The target is a stress responsive alpha/beta barrel protein from Actinomycetes, and the binder is a 77-residue minibinder.

Target sequence: MAVRHVFVWRVASGSSQEKIVGILNELPGKLPVIKGWSVGSHQGDTGENGAPWDGALITDFDSWTDLDRYSNDPFHLEVVEKLLPMFADRAVVDFEIGDL

Starting binder sequence: NIEYKLRAIFFGGPKLSEEDLYELMKSYKKKYKGKKKKVKVAERLMKKLLKALKKGDEEEVKKKLRILIMFMFYNHV

Predicted starting complex, target first:
């Protein structure tokens, strides 16, 4: 059962969205477990239902096991350590999307 | 249950002590035995938090604690 991991963030004061996206984009070349990749910065209106999130990352995996492998991969953990100080806030949704 | 204690501290409960951090690190190493990179990153983050505690920099303690909590319990992008 394929899994979709949706990650959204807000940029911490003094940090760069361009730099965050650049660092995130290093992941797919090093982690073949990633089967789908989409990352972007917010480009819509500022929102009337609270402040929009600043960016989103959608990653797809062949299984929950592969998501766990991704989460614990040493390169992913290095990226996480580097990025965490650059996030003011983050949220995650994980759900099954069916085998394709 | 050090996770509950950390969440209580972050949300305005009791103050974080150096002893809390040493207990947390011991528990985390036991839980994630064999996951060397995860433990190594947690150790670096806890050392940064410990440094802030020793300086008495309460704002920096809150920032570093938030980062540590995010890593320990929400650790993937």
């Amino acid at each position: 059962m394929a899994v979709r991991h949706v990650f959204v963030w807000r940029v911490a004061s003094g940090s760069s969205q361009e730099k965050i996206v650049g660092i995130l984009n290093e992941l797919p070349g090093k982690l073949p477990v990633i089967k789908g990749w989409s990352v972007g910065s917010h480009q819509g209106d500022t929102g009337e239902n609270g402040a929009p999130w600043d960016g989103a990352l959608i990653t797809d995996f062949d299984s929950w096991t592969d998501l766990d492998r991704y989460s614990n991969d040493p390169f992913h953990l290095e990226v996480v350590e580097k990025l965490l100080p650059m996030f003011a806030d983050r949220a995650v949704v994980d759900f099954e999307i069916g085998d394709l | 249950n050090i996770e509950y204690k950390l969440r209580a501290i972050f949300f305005g409960g009791p103050k974080l002590s150096e002893e809390d951090l040493y207990e947390l690190m011991k528990s985390y190493k036991k839980k994630y035995k064999g996951k060397k990179k995860k433990v190594k990153v947690a150790e670096r983050l806890m050392k940064k938090l410990l440094k802030a505690l020793k300086k008495g920099d309460e704002e920096e303690v809150k920032k570093k604690l938030r980062i540590l909590i995010m890593f320990m319990f929400y650790n993937h992008v």

Every structure and every binding effect described here is computed; none has been measured.

The first step makes three changes to the binder, R44Y, I67V and M70V. Predicted binding is greatly reduced, so the starting design remains the reference, meaning the best design so far. R44 sits in the binder's third helix, where it forms a salt bridge with the target's E81. I67 and M70 are in the fourth helix: I67 rests against the target's L84 and P85, and M70 against L84 and R90. The model gives no reliable placement for the variant, so its new contacts cannot be read. Tyrosine carries no positive charge to pair with E81, which may be part of the loss, but the three changes are not separated.

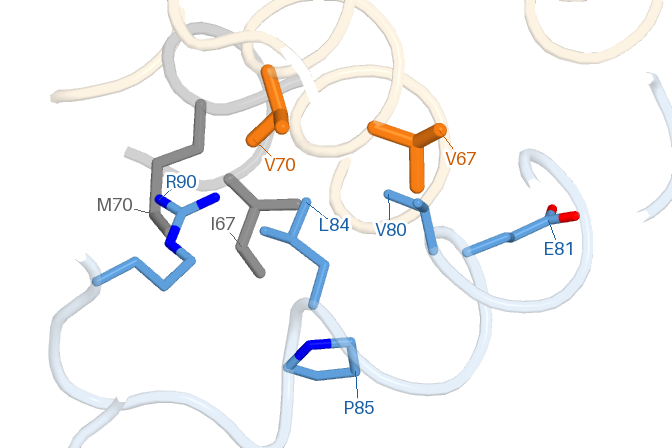
Close-up of M70V and I67V, with the old side chains in gray, the new ones in orange, and target residues V80, E81, L84, P85 and R90 in blue. The close-ups each come from a single predicted structure, whose polar contacts are dashed; the text follows the consensus of the predictions, so the two can differ.

The next step is a single change at the binder's last residue, V77P. Predicted binding is improved, and P77 is carried forward in the reference. This residue ends the loop that follows the fourth helix. Valine touches the target's F7, L24, V80 and F87, and its backbone hydrogen-bonds to the target's H5, Y70 and H76. Proline keeps those backbone bonds and the contacts with F7, L24 and F87, but not the one with V80. Nearby, the binder's H76 moves from H5 and S71 to V80 and gains a backbone bond to H5, while the binder's N75 now meets V92. Proline is compact and still nonpolar, which plausibly suits this greasy pocket, though the contacts do not fully account for the gain.

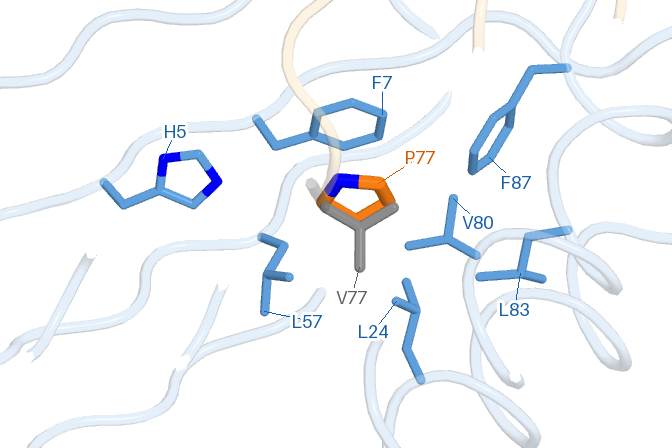
Close-up of V77P beside target residues H5, F7, L24, L57, V80, L83 and F87.

Two changes in the same closing loop follow, Y74I and H76F. The modelled interaction gets much weaker, and the reference stays as it was. In the reference, the binder's Y74 lies against the target's R90, while its H76 touches V80 and bonds to H5 through its backbone. No dependable pose emerges for the variant. Isoleucine brings neither an aromatic ring nor a polar group to the charged R90, a possible reason for the loss, but H76F may matter as much.

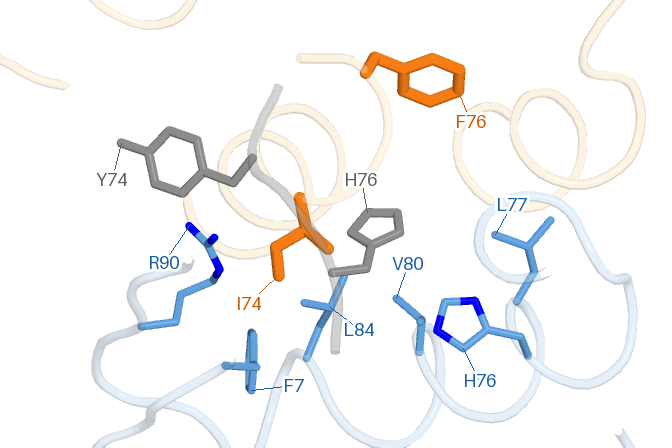
Close-up of H76F and Y74I, with the variant laid onto the earlier design's pose, beside target residues F7, H76, L77, V80, L84 and R90.

The step after that pairs R44V with N75D. The predicted effect is strongly negative, and neither change is kept. R44 again supplies the salt bridge to the target's E81, and N75, in the closing loop, sits against the target's V92. Valine has no charge to offer E81, and aspartate puts a negative charge near the target's D94; either could hurt. The variant's interface is not predicted with confidence, so the two cannot be told apart.

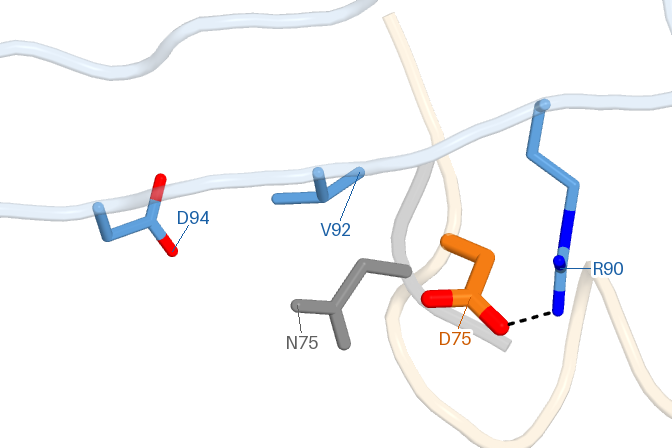
Close-up of N75D beside target residues R90, V92 and D94.

Next come R44E, M70L and Y74F together. Predicted binding is greatly reduced, and the reference is unchanged. The clearest suspect is R44E, which would set a negative charge opposite the target's acidic E81 in place of a positive one. M70 touches the target's L84 and F87 in this reference, and Y74 touches R90; both replacements are fairly conservative. With no trustworthy pose and three changes at once, that remains an inference.

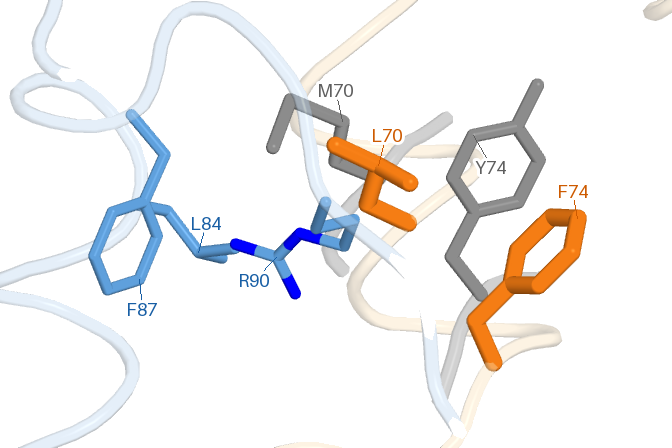
Close-up of M70L and Y74F beside target residues L84, F87 and R90.

The following step returns to the binder's last residue with P77Y. The modelled interaction gets much weaker, and proline stays. Here the pose is clear. Tyrosine reaches more of the target, touching F7, V79, V80, L83 and F87, and its side chain hydrogen-bonds to the backbone of V80 and L84. It gives up the contact with L24 and the backbone bond to H5, while those to Y70 and the target's H76 remain. More contacts do not mean stronger predicted binding here; the side chain is probably too large for the pocket.

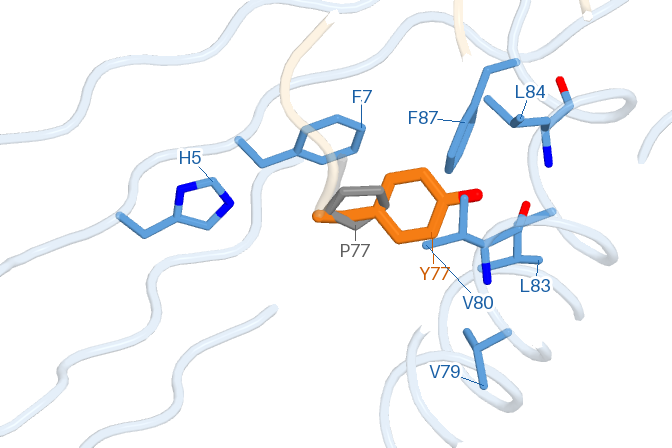
Close-up of P77Y beside target residues H5, F7, V79, V80, L83, L84 and F87.

Another step combines M70V with P77L. Predicted binding is reduced, and both changes are dropped. Leucine at the chain end still touches the target's F7, L24 and F87 and adds V80 and L83, but the backbone bond to H5 is gone. In the fourth helix, valine keeps the contact with L84 and meets R90 instead of F87. Leucine's extra bulk over proline is a plausible cause, although M70V could also contribute.

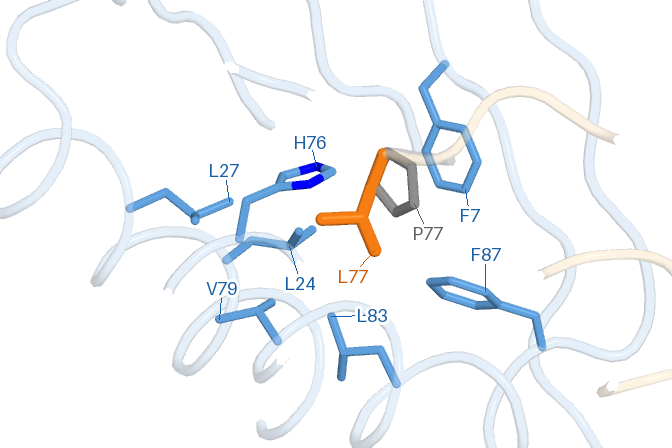
Close-up of P77L beside target residues F7, L24, L27, H76, V79, L83 and F87.

F71W and Y74M are tried together next. The predicted effect is strongly negative, and the reference holds. F71, in the fourth helix, fills a nonpolar patch made by the target's L77, V80 and L84, and Y74 touches R90. Tryptophan is larger than phenylalanine and may not fit that patch, while methionine offers R90 no charge. The model does not commit to a binding arrangement, so the share of each change is unknown.

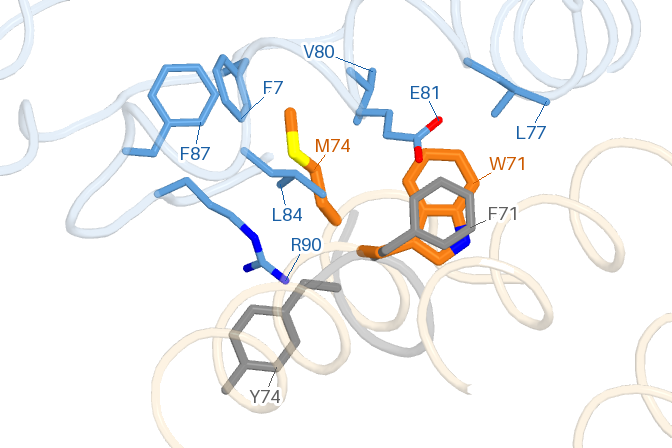
Close-up of F71W and Y74M beside target residues F7, L77, V80, E81, L84, F87 and R90.

The next step joins V41I in the third helix with P77I at the chain end. Predicted binding is reduced, and neither change is carried forward. I41 keeps the contact that V41 makes with the target's E81 and adds L77. I77 touches F7, V80, L83 and F87, but loses L24 and the backbone bond to H5. Elsewhere, the binder's K38 gains a contact with L77, and I67 loses L84. The bulkier residue at position 77 may be the problem, but V41I is not tested separately.

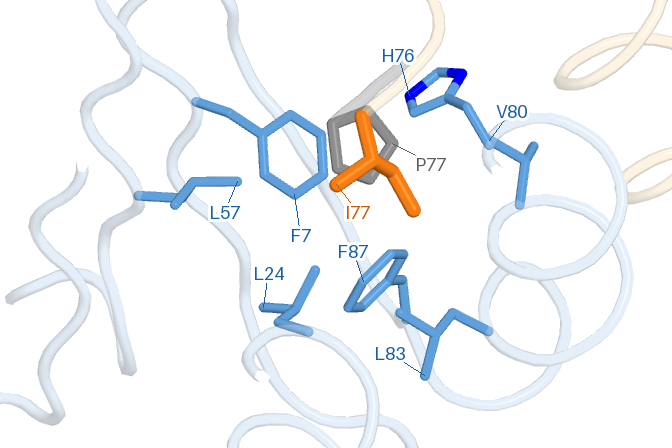
Close-up of P77I beside target residues F7, L24, L57, H76, V80, L83 and F87.

K37R and F71V come next. The modelled interaction gets much weaker, and the reference is kept. K37, in the third helix, touches the target's P74, L77 and E78 and forms a salt bridge with E78. Arginine would keep the positive charge, so charge alone gives no reason for a loss there. Valine is smaller than phenylalanine and would probably fill less of the patch formed by L77, V80 and L84. The variant has no well-defined pose to confirm this.

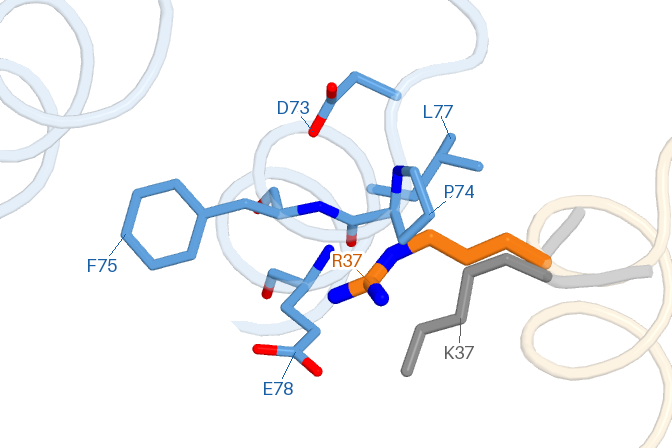
Close-up of K37R, with the variant laid onto the earlier design's pose, beside target residues D73, P74, F75, L77 and E78.

K35E and K37R form the next step. Predicted binding is greatly reduced, and both are left out. K35 lies in the loop before the third helix, against the target's N72, and K37 pairs with E78 as before. K35E reverses a charge, but N72 is neutral, so the contacts give no firm explanation. The variant's position on the target is too uncertain to help.

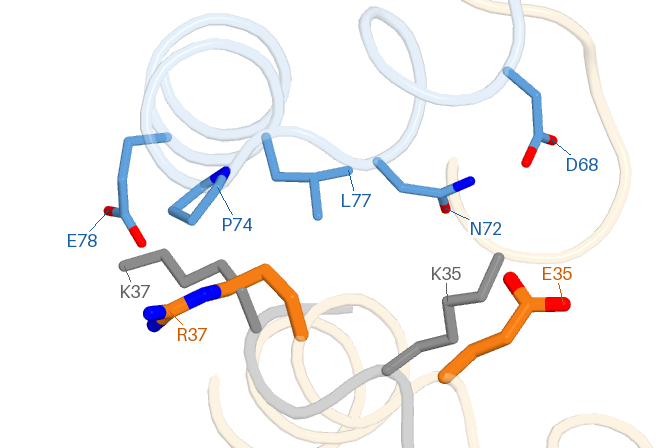
Close-up of K37R and K35E beside target residues D68, N72, P74, L77 and E78.

The next pair is V41L and I67E. The predicted effect is strongly negative, and the reference does not move. L41 still touches the target's E81, and E67 still touches L84 and P85. The binder's L45 gains L84, while K37 loses its salt bridge with E78 and R66 loses its contact with A88. A charged glutamate against nonpolar L84 and P85 is a likely cost, although V41L cannot be excluded.

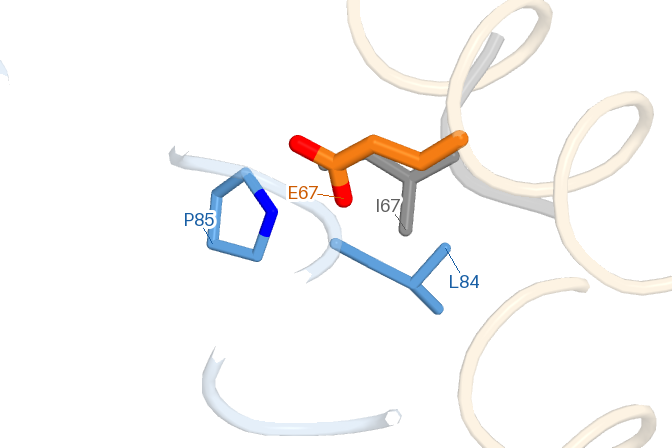
Close-up of I67E beside target residues L84 and P85.

K37T and L50I, both in the third helix, are then tested together. Predicted binding is improved, and both enter the reference. T37 keeps the contacts with the target's P74 and L77 but gives up E78 and the salt bridge to it. L50 has no lasting contact with the target, and neither does I50. The contacts therefore do not explain the gain, and nothing shows which change is responsible.

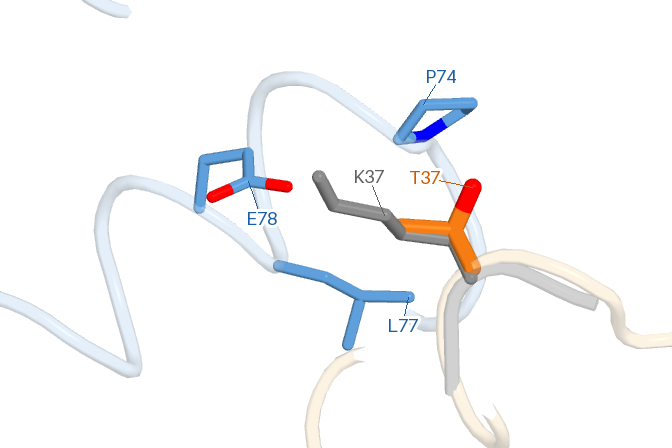
Close-up of K37T beside target residues P74, L77 and E78.

N75K and H76Q, neighbours in the closing loop, follow. The modelled interaction gets stronger, and both are carried forward. K75 keeps the contact with the target's V92, gains a salt bridge with D94, and bonds to R90 through its backbone. Q76 keeps what the binder's H76 had, a contact with V80 and a backbone bond to H5. The binder's K35 loses a salt bridge with D68. The new pairing of opposite charges at D94 is the likeliest source of the gain, though H76Q comes with it.

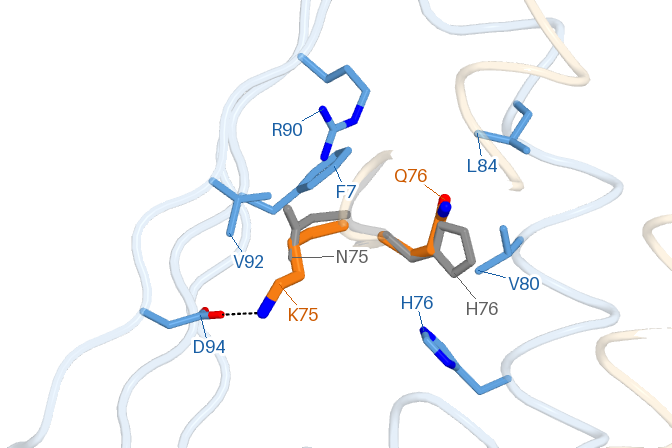
Close-up of H76Q and N75K beside target residues F7, H76, V80, L84, R90, V92 and D94.

I67V and M70E, both in the fourth helix, come next. Predicted binding is essentially unchanged, so the reference stays. V67 keeps the contacts with the target's L84 and P85. E70 gives up L84 but adds a salt bridge to its existing contact with R90. The new charge pairing may roughly offset the lost nonpolar contact.

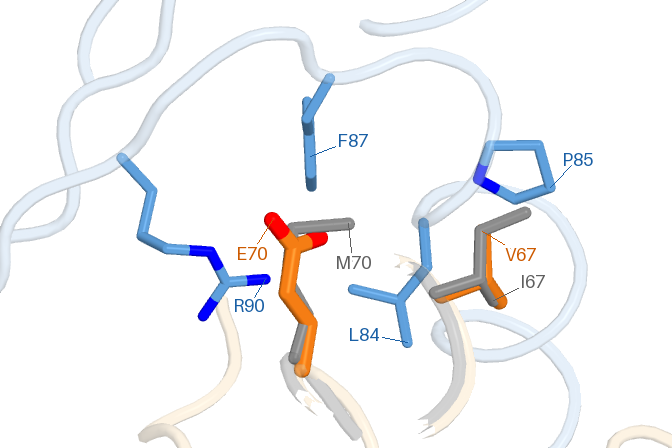
Close-up of M70E and I67V beside target residues L84, P85, F87 and R90.

K38P is tried alone in the third helix. Predicted binding is greatly reduced, and K38 stays. Lysine hydrogen-bonds to the target's N72; proline loses that bond and touches L77 instead. Proline has no polar side-chain group to replace lysine's, which probably accounts for some of the loss.

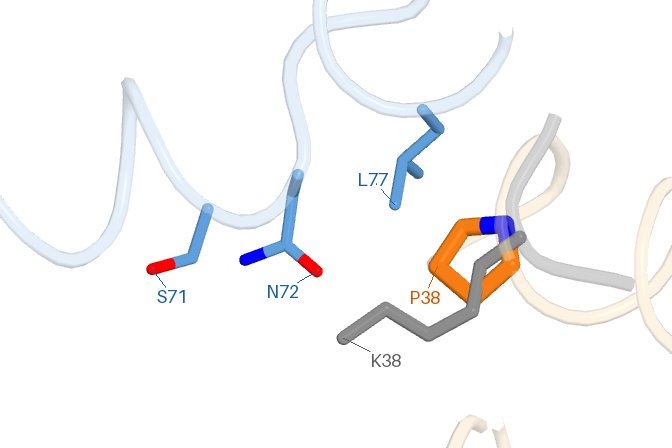
Close-up of K38P beside target residues S71, N72 and L77.

P77Y is now tested in the updated reference. The predicted effect is strongly negative, and P77 is retained. Tyrosine adds the target's V79 and L83 and side-chain bonds to the backbone of V80 and L84, but loses L24. The backbone bonds to Y70 and the target's H76 are the same before and after. As in the earlier test, the larger side chain is the simplest explanation.

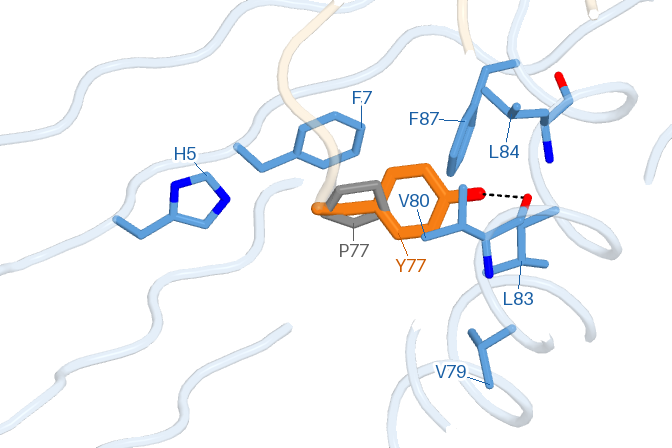
Close-up of P77Y beside target residues H5, F7, V79, V80, L83, L84 and F87.

The next step makes I67V, M70E and Y74E together. Predicted binding is improved, and all three are carried forward. V67 still touches the target's L84 and P85, and E70 again forms a salt bridge with R90. E74 replaces tyrosine's contact with R90 by a second salt bridge to that residue. Since I67V and M70E without Y74E leave the prediction unchanged against this same reference, the gain depends on adding Y74E. Its negative charge beside the positive R90 is a reasonable cause, though Y74E is not tested alone.

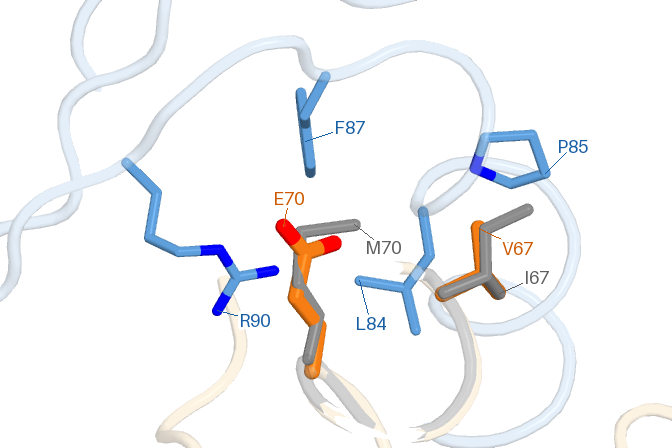
Close-up of M70E and I67V beside target residues L84, P85, F87 and R90.

This last design is the best overall, with predicted binding far better than the start. It carries K37T, L50I, I67V, M70E, Y74E, N75K, H76Q and V77P.

Final binder sequence: NIEYKLRAIFFGGPKLSEEDLYELMKSYKKKYKGKKTKVKVAERLMKKLIKALKKGDEEEVKKKLRVLIEFMFEKQP

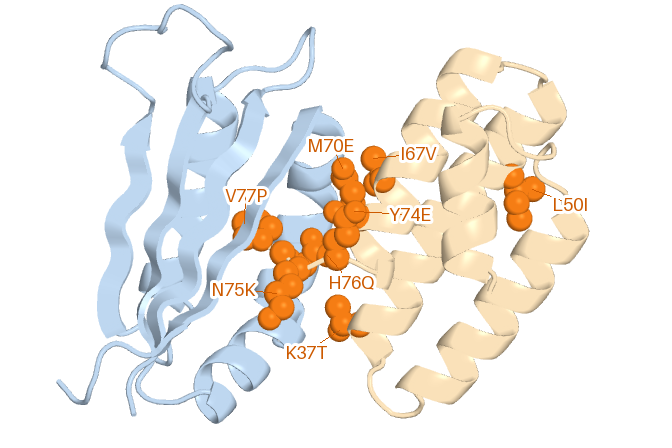
The whole final complex, with the target in pale blue, the binder in pale orange, and the side chains that differ from the start as orange spheres.

The predictions favor a binder that matches a nonpolar groove with charged residues at its edges. At the chain end, position 77 wants a compact nonpolar residue against the target's F7, L24, V80 and F87. Proline is predicted to beat valine, while tyrosine does badly alone, and leucine and isoleucine do worse in combinations. F71 belongs against L77, V80 and L84; both larger and smaller replacements accompany large predicted losses, though never alone. Position 67 accepts isoleucine or valine beside L84 and P85, and glutamate there is best avoided.

Charge should complement the target. Glutamates at 70 and 74 suit R90, and a lysine at 75 suits D94, where aspartate is a poor prospect. R44 is worth keeping near the acidic E78 and E81, since every design that replaces it is predicted to be much weaker, always alongside other changes. K38 should stay to bond with N72, and proline should be avoided there. Position 37 is less settled: threonine appears in an improved design despite losing the salt bridge to E78, while arginine appears only in poor ones, each time with a partner. V41 is also unresolved, because its replacements were never tested alone. Above all, added contacts are not a goal in themselves: tyrosine at 77 gains several and is still predicted to bind far less well.